The surface that this binder covered on large ribosomal subunit protein bL19, a bacterial protein, had two parts: an N-terminal helix bearing both hydrophobic and charged side chains, and a neighbouring patch of loops. The binder was a 76-residue minibinder with four helices. All structures and binding effects here were computed, and experiments might show something different.

Target sequence: MDHLVKIIEKKYEKKEIPDFRPGDTVRVHVKVIEGDRERTQVFEGIVIAKRGSGINKTFTVRRIGSHGVGVERIFPVHSPVVEKIEVVRKGKVRRAKLYYLRNVRGKIRIKERRD

Starting binder: SSEFVEATLTIFLIAYKRFLERHGGNSEFTFDEFLDSVELEEFAELVRETLEERGMEDPEDWVEFFLEILEEVRNR

At the outset, binder helices 1 and 4 lay against the target helix, around its Leu4, Ile7, Ile8, Lys11 and Tyr12, while binder Trp62 met the target's loops at Ile55 and His78 to Pro80. Each variant was made from the best design so far, called the parent sequence, and compared with it.

The predicted verdict on phenylalanine 31 to methionine with aspartate 61 to tyrosine was reduced binding. Binder Phe31 had rested on target Met1 and Leu4, and binder Asp61 on target Val81. The variant could not be placed reliably, so no new contacts were available to show which substitution mattered.

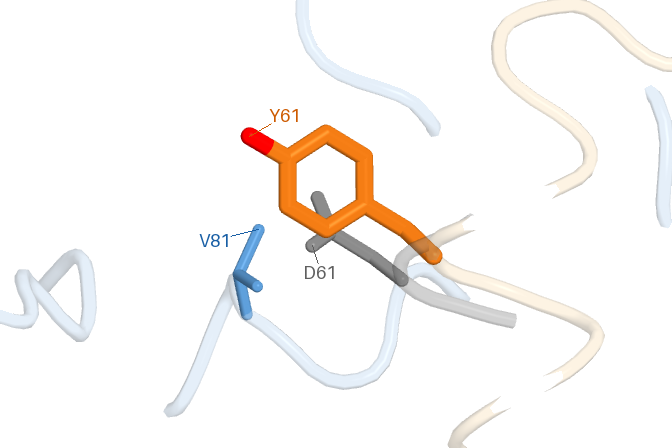
Aspartate 61 to tyrosine beside target Val81, with the old side chain gray, the new one orange and the target blue. Dashes in these pictures mark polar contacts in a single prediction; some don't hold up in repeat predictions, and the text doesn't count them.

For this binder, combining phenylalanine 4 to tyrosine, glutamate 68 to leucine and valine 73 to isoleucine was predicted to hinder binding severely. No dependable complex emerged. Leucine could not have kept the salt bridge from binder Glu68 to target Lys11, a plausible cost, but the other substitutions also altered interface residues.

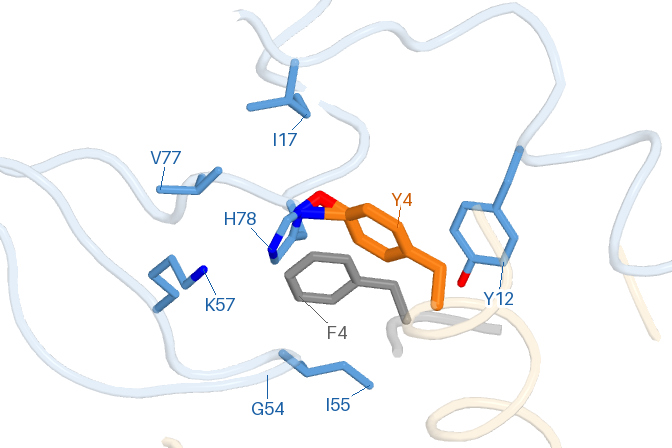
Phenylalanine 4 to tyrosine among target residues including Tyr12, Ile55 and His78.

In the predictions, threonine 8 to valine with arginine 74 to glutamine appeared to be neutral, and the parent sequence stayed. Valine, similar in shape to threonine, touched the same target Ile8, while binder position 74 made no lasting contact either way.

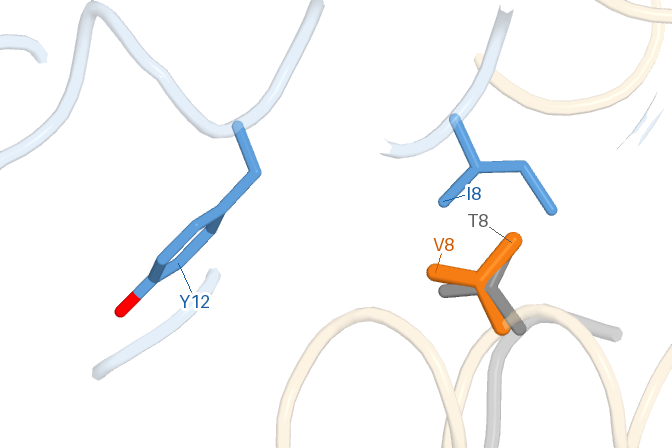
Threonine 8 to valine near target Ile8 and Tyr12.

The variant with serine 2 to asparagine and alanine 7 to glycine was predicted to engage the target more strongly, and it became the parent sequence. Binder Asn2 reached target Tyr12, whereas serine had lacked a steady partner; Gly7, like alanine, only grazed target Ile55. Binder Glu3 also traded a hydrogen bond to the target's Gly54 backbone for one to His78. The start of helix 1 may have seated better, though neither substitution was tested alone.

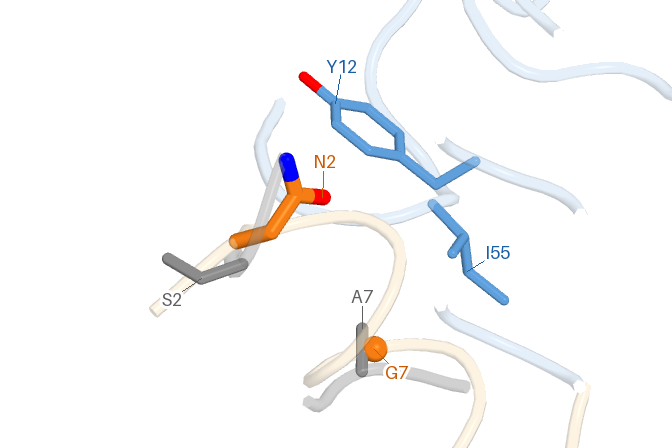
Serine 2 to asparagine and alanine 7 to glycine, with target Tyr12 and Ile55.

Modelled binding after aspartate 61 to alanine and phenylalanine 65 to leucine improved, and both were carried forward. Binder position 61 shifted its contact from target Val81 to Pro80, while Leu65 kept phenylalanine's contacts with target Lys11 and Pro80. Compact nonpolar side chains may have fitted more comfortably around the proline ring.

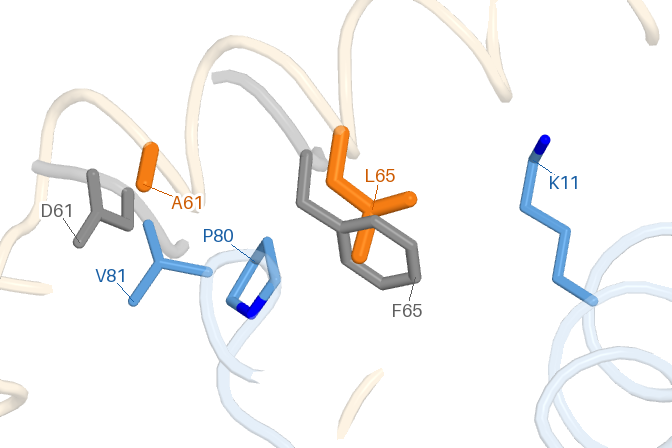
Phenylalanine 65 to leucine and aspartate 61 to alanine, with target Lys11, Pro80 and Val81.

Glutamate 57 to lysine with isoleucine 69 to arginine raised a flag for a large predicted affinity loss. The binder's placement became uncertain. Its Glu57 had only brushed target Ile74 and Pro76, but Ile69 had nestled against target Ile8 and Lys11. Arginine there would probably have forced a positive charge into a hydrophobic contact beside another positive charge.

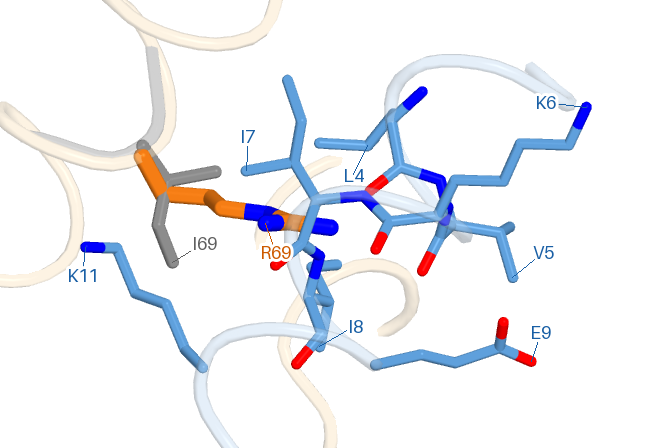
Isoleucine 69 to arginine, overlaid on the parent's pose, near target Ile7, Ile8 and Lys11.

The computed verdict on asparagine 2 to serine with leucine 65 to glutamate was sharply reduced binding. Binder Ser2 lost contact with target Tyr12, and binder Glu3 returned from target His78 to the Gly54 backbone. Binder Glu65 still touched target Lys11 and Pro80 but formed no salt bridge, and binder Glu72 lost its own to that lysine. A nearby lysine, it seemed, did not guarantee a good site for an acid.

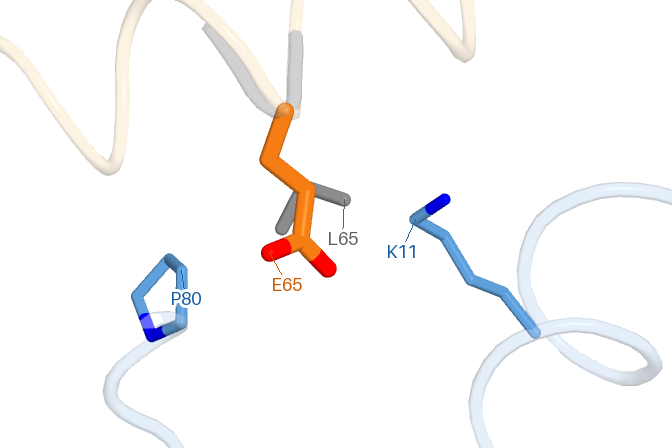
Leucine 65 to glutamate beside target Lys11 and Pro80.

For this binder, leucine 9 to tyrosine with glutamate 72 to phenylalanine greatly hindered predicted binding. Tyr9 extended leucine's contact with target Met1 to target Leu4 and Val5, but binder Phe12 came away from target Leu4 and Ile8. Binder Phe72 lay against target Ile7 and Lys11 without glutamate's salt bridge. The new rings may have disrupted more than they added.

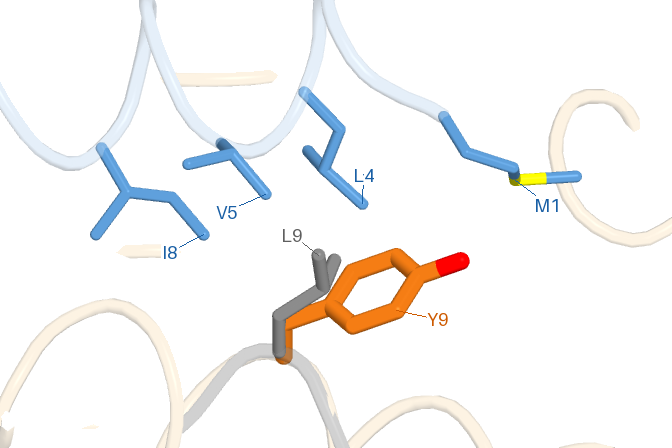
Leucine 9 to tyrosine with target Met1, Leu4, Val5 and Ile8.

In the modelling, asparagine 2 to glutamate with valine 5 to glutamate appeared to compromise binding badly. No trustworthy arrangement was found. Binder Asn2 had touched target Tyr12, and binder Val5 had sat against target Ile8 and Glu9, where an acid would probably have faced both a greasy surface and a like charge.

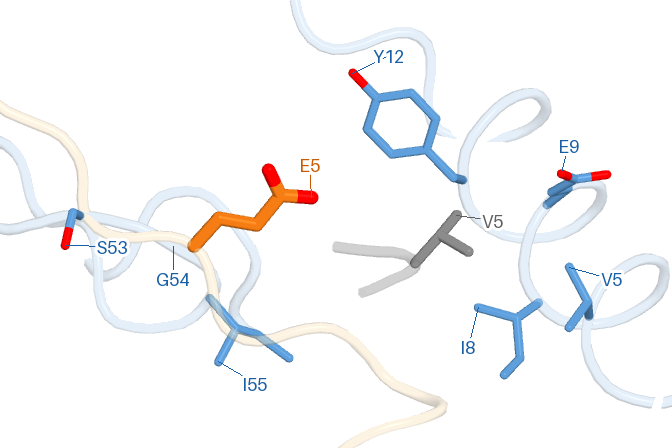
Valine 5 to glutamate, overlaid on the parent's pose, near target Ile8, Glu9 and Tyr12.

The variant with phenylalanine 4 to tyrosine and phenylalanine 19 to tyrosine was predicted to engage the target far less strongly than the parent sequence. Binder Phe4 had contacted target Ile8, Tyr12, Ile55 and His78; Tyr4 met only Tyr12 and Pro80. Binder Glu3 and Asp32 lost their hydrogen bonds to target His78 and Met1, suggesting a shifted fit. Binder position 19 made no steady contact, though an indirect effect remained possible.

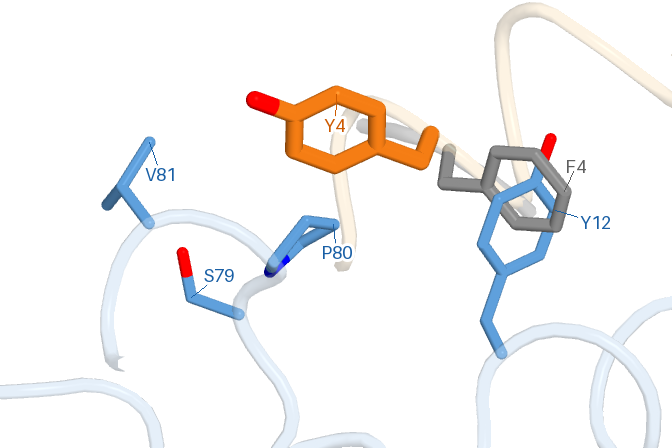
Phenylalanine 4 to tyrosine, with the old binder overlaid on the new pose, near target Tyr12, Ser79, Pro80 and Val81.

Computed binding after asparagine 2 to glutamate and tryptophan 62 to tyrosine deteriorated markedly. Binder Tyr62 kept tryptophan's loop partners and added a hydrogen bond to the backbone of target Ser79. However, binder position 2 let go of target Tyr12, and binder Glu3 of target His78. Those losses, or the smaller ring, may have outweighed the new bond.

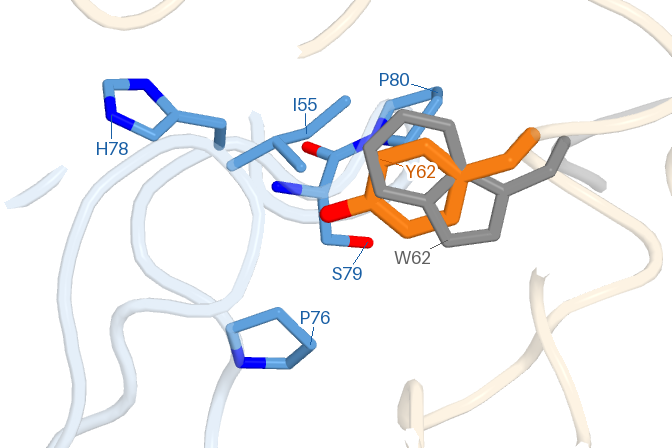
Tryptophan 62 to tyrosine among target Ile55, Pro76, His78, Ser79 and Pro80.

Together, asparagine 2 to valine, aspartate 58 to glycine and glutamate 72 to valine were flagged for a steep drop in expected affinity. The complex was too uncertain to interpret. Valine could not have preserved binder Glu72's salt bridge with target Lys11, but replacing binder Asn2 beside target Tyr12, or loosening a binder loop with glycine, might also have contributed.

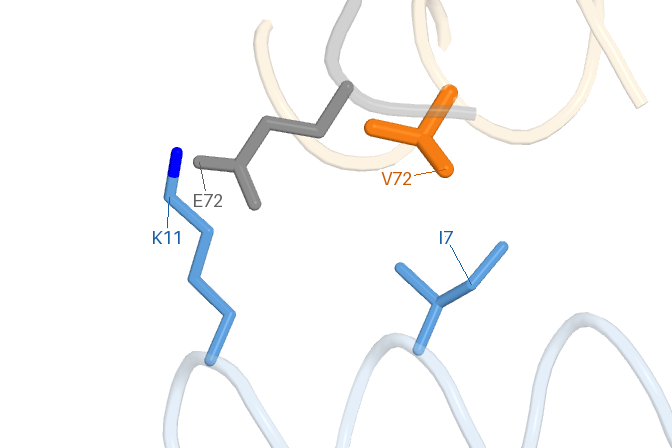
Glutamate 72 to valine beside target Ile7 and Lys11.

The predicted verdict on phenylalanine 4 to tyrosine, threonine 8 to valine and glutamate 57 to methionine was greatly improved binding, and all three entered the parent sequence. This time binder Tyr4 held target Ile8, Tyr12 and His78, and binder Val8 stayed on target Ile8. Binder Met57 settled against target Pro76, which glutamate had only skimmed, and neighbouring Asp58 gained a hydrogen bond to target Ser79 and contact with Val81.

Methionine plausibly suited the nonpolar proline better than a charge did. Yet Tyr4 had appeared in two much poorer variants and Val8 in a neutral one, so either their value depended on their neighbours or Met57 supplied much of the gain. No variant separated these possibilities.

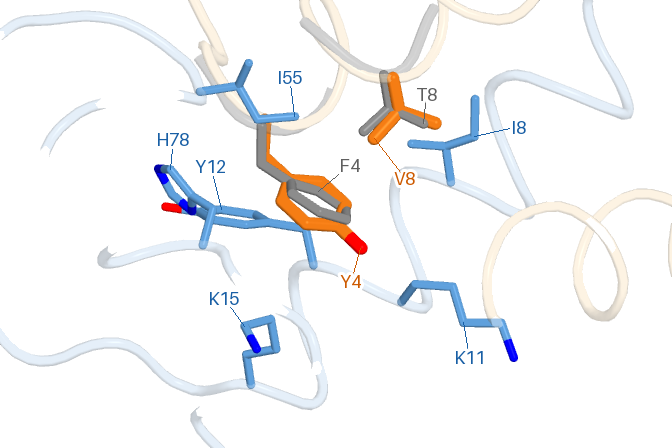
Phenylalanine 4 to tyrosine and threonine 8 to valine, with target residues including Ile8, Tyr12 and His78.

For this binder, glutamate 3 to glutamine with tryptophan 62 to histidine was expected to hinder binding heavily. It left no well-defined complex. Binder Glu3 had formed a salt bridge with target Lys57 and a hydrogen bond with His78, while binder Trp62 had spanned target Ile55 and His78 to Pro80. Removing the charge and shrinking the ring probably weakened the hold on these loops.

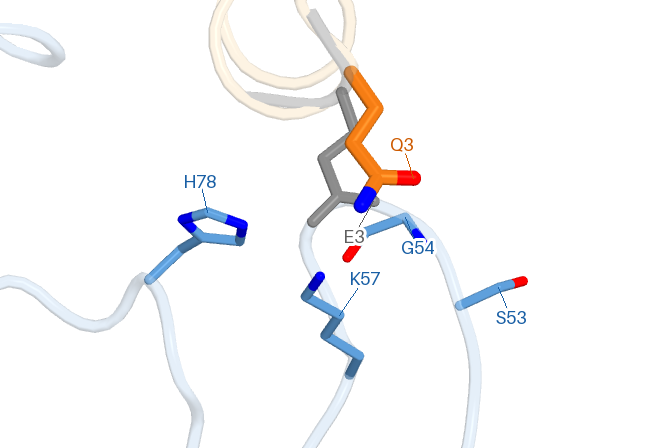
Glutamate 3 to glutamine, overlaid on the parent's pose, with target Ser53, Gly54, Lys57 and His78.

In the calculations, valine 8 to isoleucine with alanine 61 to phenylalanine appeared to compromise binding. The isoleucine added target Ile55 to its contacts, and binder Phe61 left target Pro80 for Lys31, Ile33 and Val81. Binder Asp58 lost target Ser79 and Val81, perhaps because the large ring crowded it out.

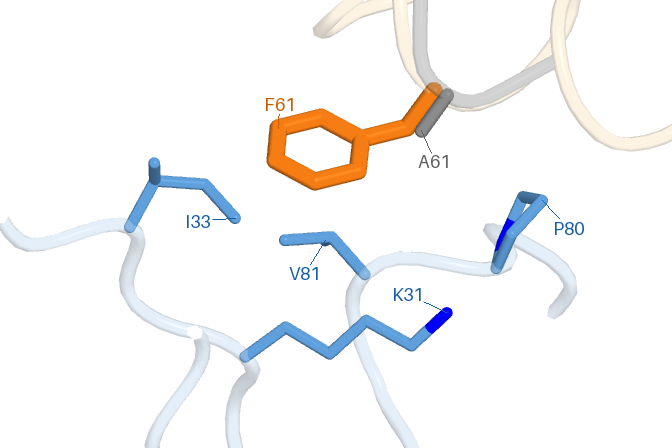
Alanine 61 to phenylalanine with target Lys31, Ile33, Pro80 and Val81.

The variant with tyrosine 4 to tryptophan and arginine 54 to lysine engaged the target less strongly in the predictions than the parent sequence did. Binder Trp4 additionally reached target Lys11, Lys15 and Ile55 and hydrogen-bonded to the His78 backbone. Binder Lys54 retained the backbone hydrogen bond to target Asn56. Although binder Ile69 lost target Ile7, the contacts did not readily explain the decline.

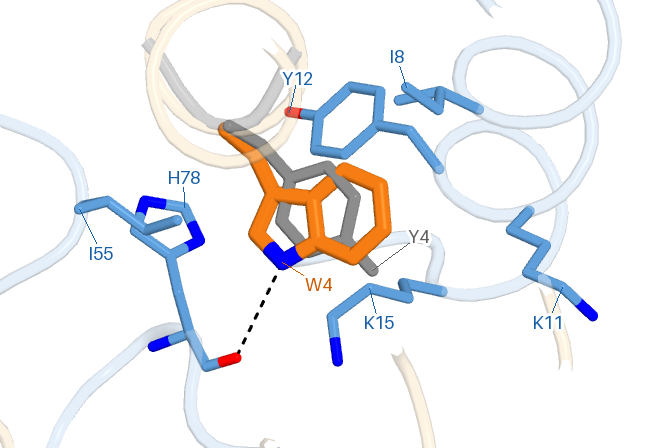
Tyrosine 4 to tryptophan among target Ile8, Lys11, Tyr12, Lys15, Ile55 and His78.

The best design overall carried Asn2, Tyr4, Gly7, Val8, Met57, Ala61 and Leu65. It was predicted to bind far better than the starting binder, with a confidently modelled interface.

Final binder: SNEYVEGVLTIFLIAYKRFLERHGGNSEFTFDEFLDSVELEEFAELVRETLEERGMMDPEAWVELFLEILEEVRNR

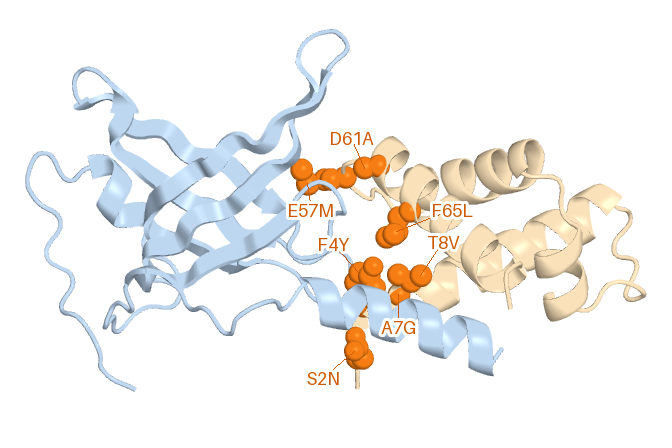
The final complex, with the target pale blue, the binder pale orange and side chains that differ from the start as orange spheres.

Along the target helix, the predictions favored a nonpolar binder face: Val5, Val8 and Ile69 against target Ile8, and Phe12, Phe31 and Val73 against target Leu4. Binder Asn2 and a single aromatic ring at position 4 met target Tyr12, with tyrosine favored only in the company of Val8 and Met57. Over the loops, they favored the broad ring of binder Trp62, methionine at 57 against target Pro76, and compact Ala61 and Leu65 around target Pro80. Binder acids completed the interface, Glu3 pairing with target Lys57 and Glu68 and Glu72 with target Lys11.

The predictions disfavored variants that put charges at binder positions 5, 65 or 69, placed large rings at 61, replaced Asn2 or Trp62, or removed the salt-bridging acids. Because substitutions always came in groups, each preference remained an inference, and extra contacts from a bulkier side chain were no assurance of better predicted binding.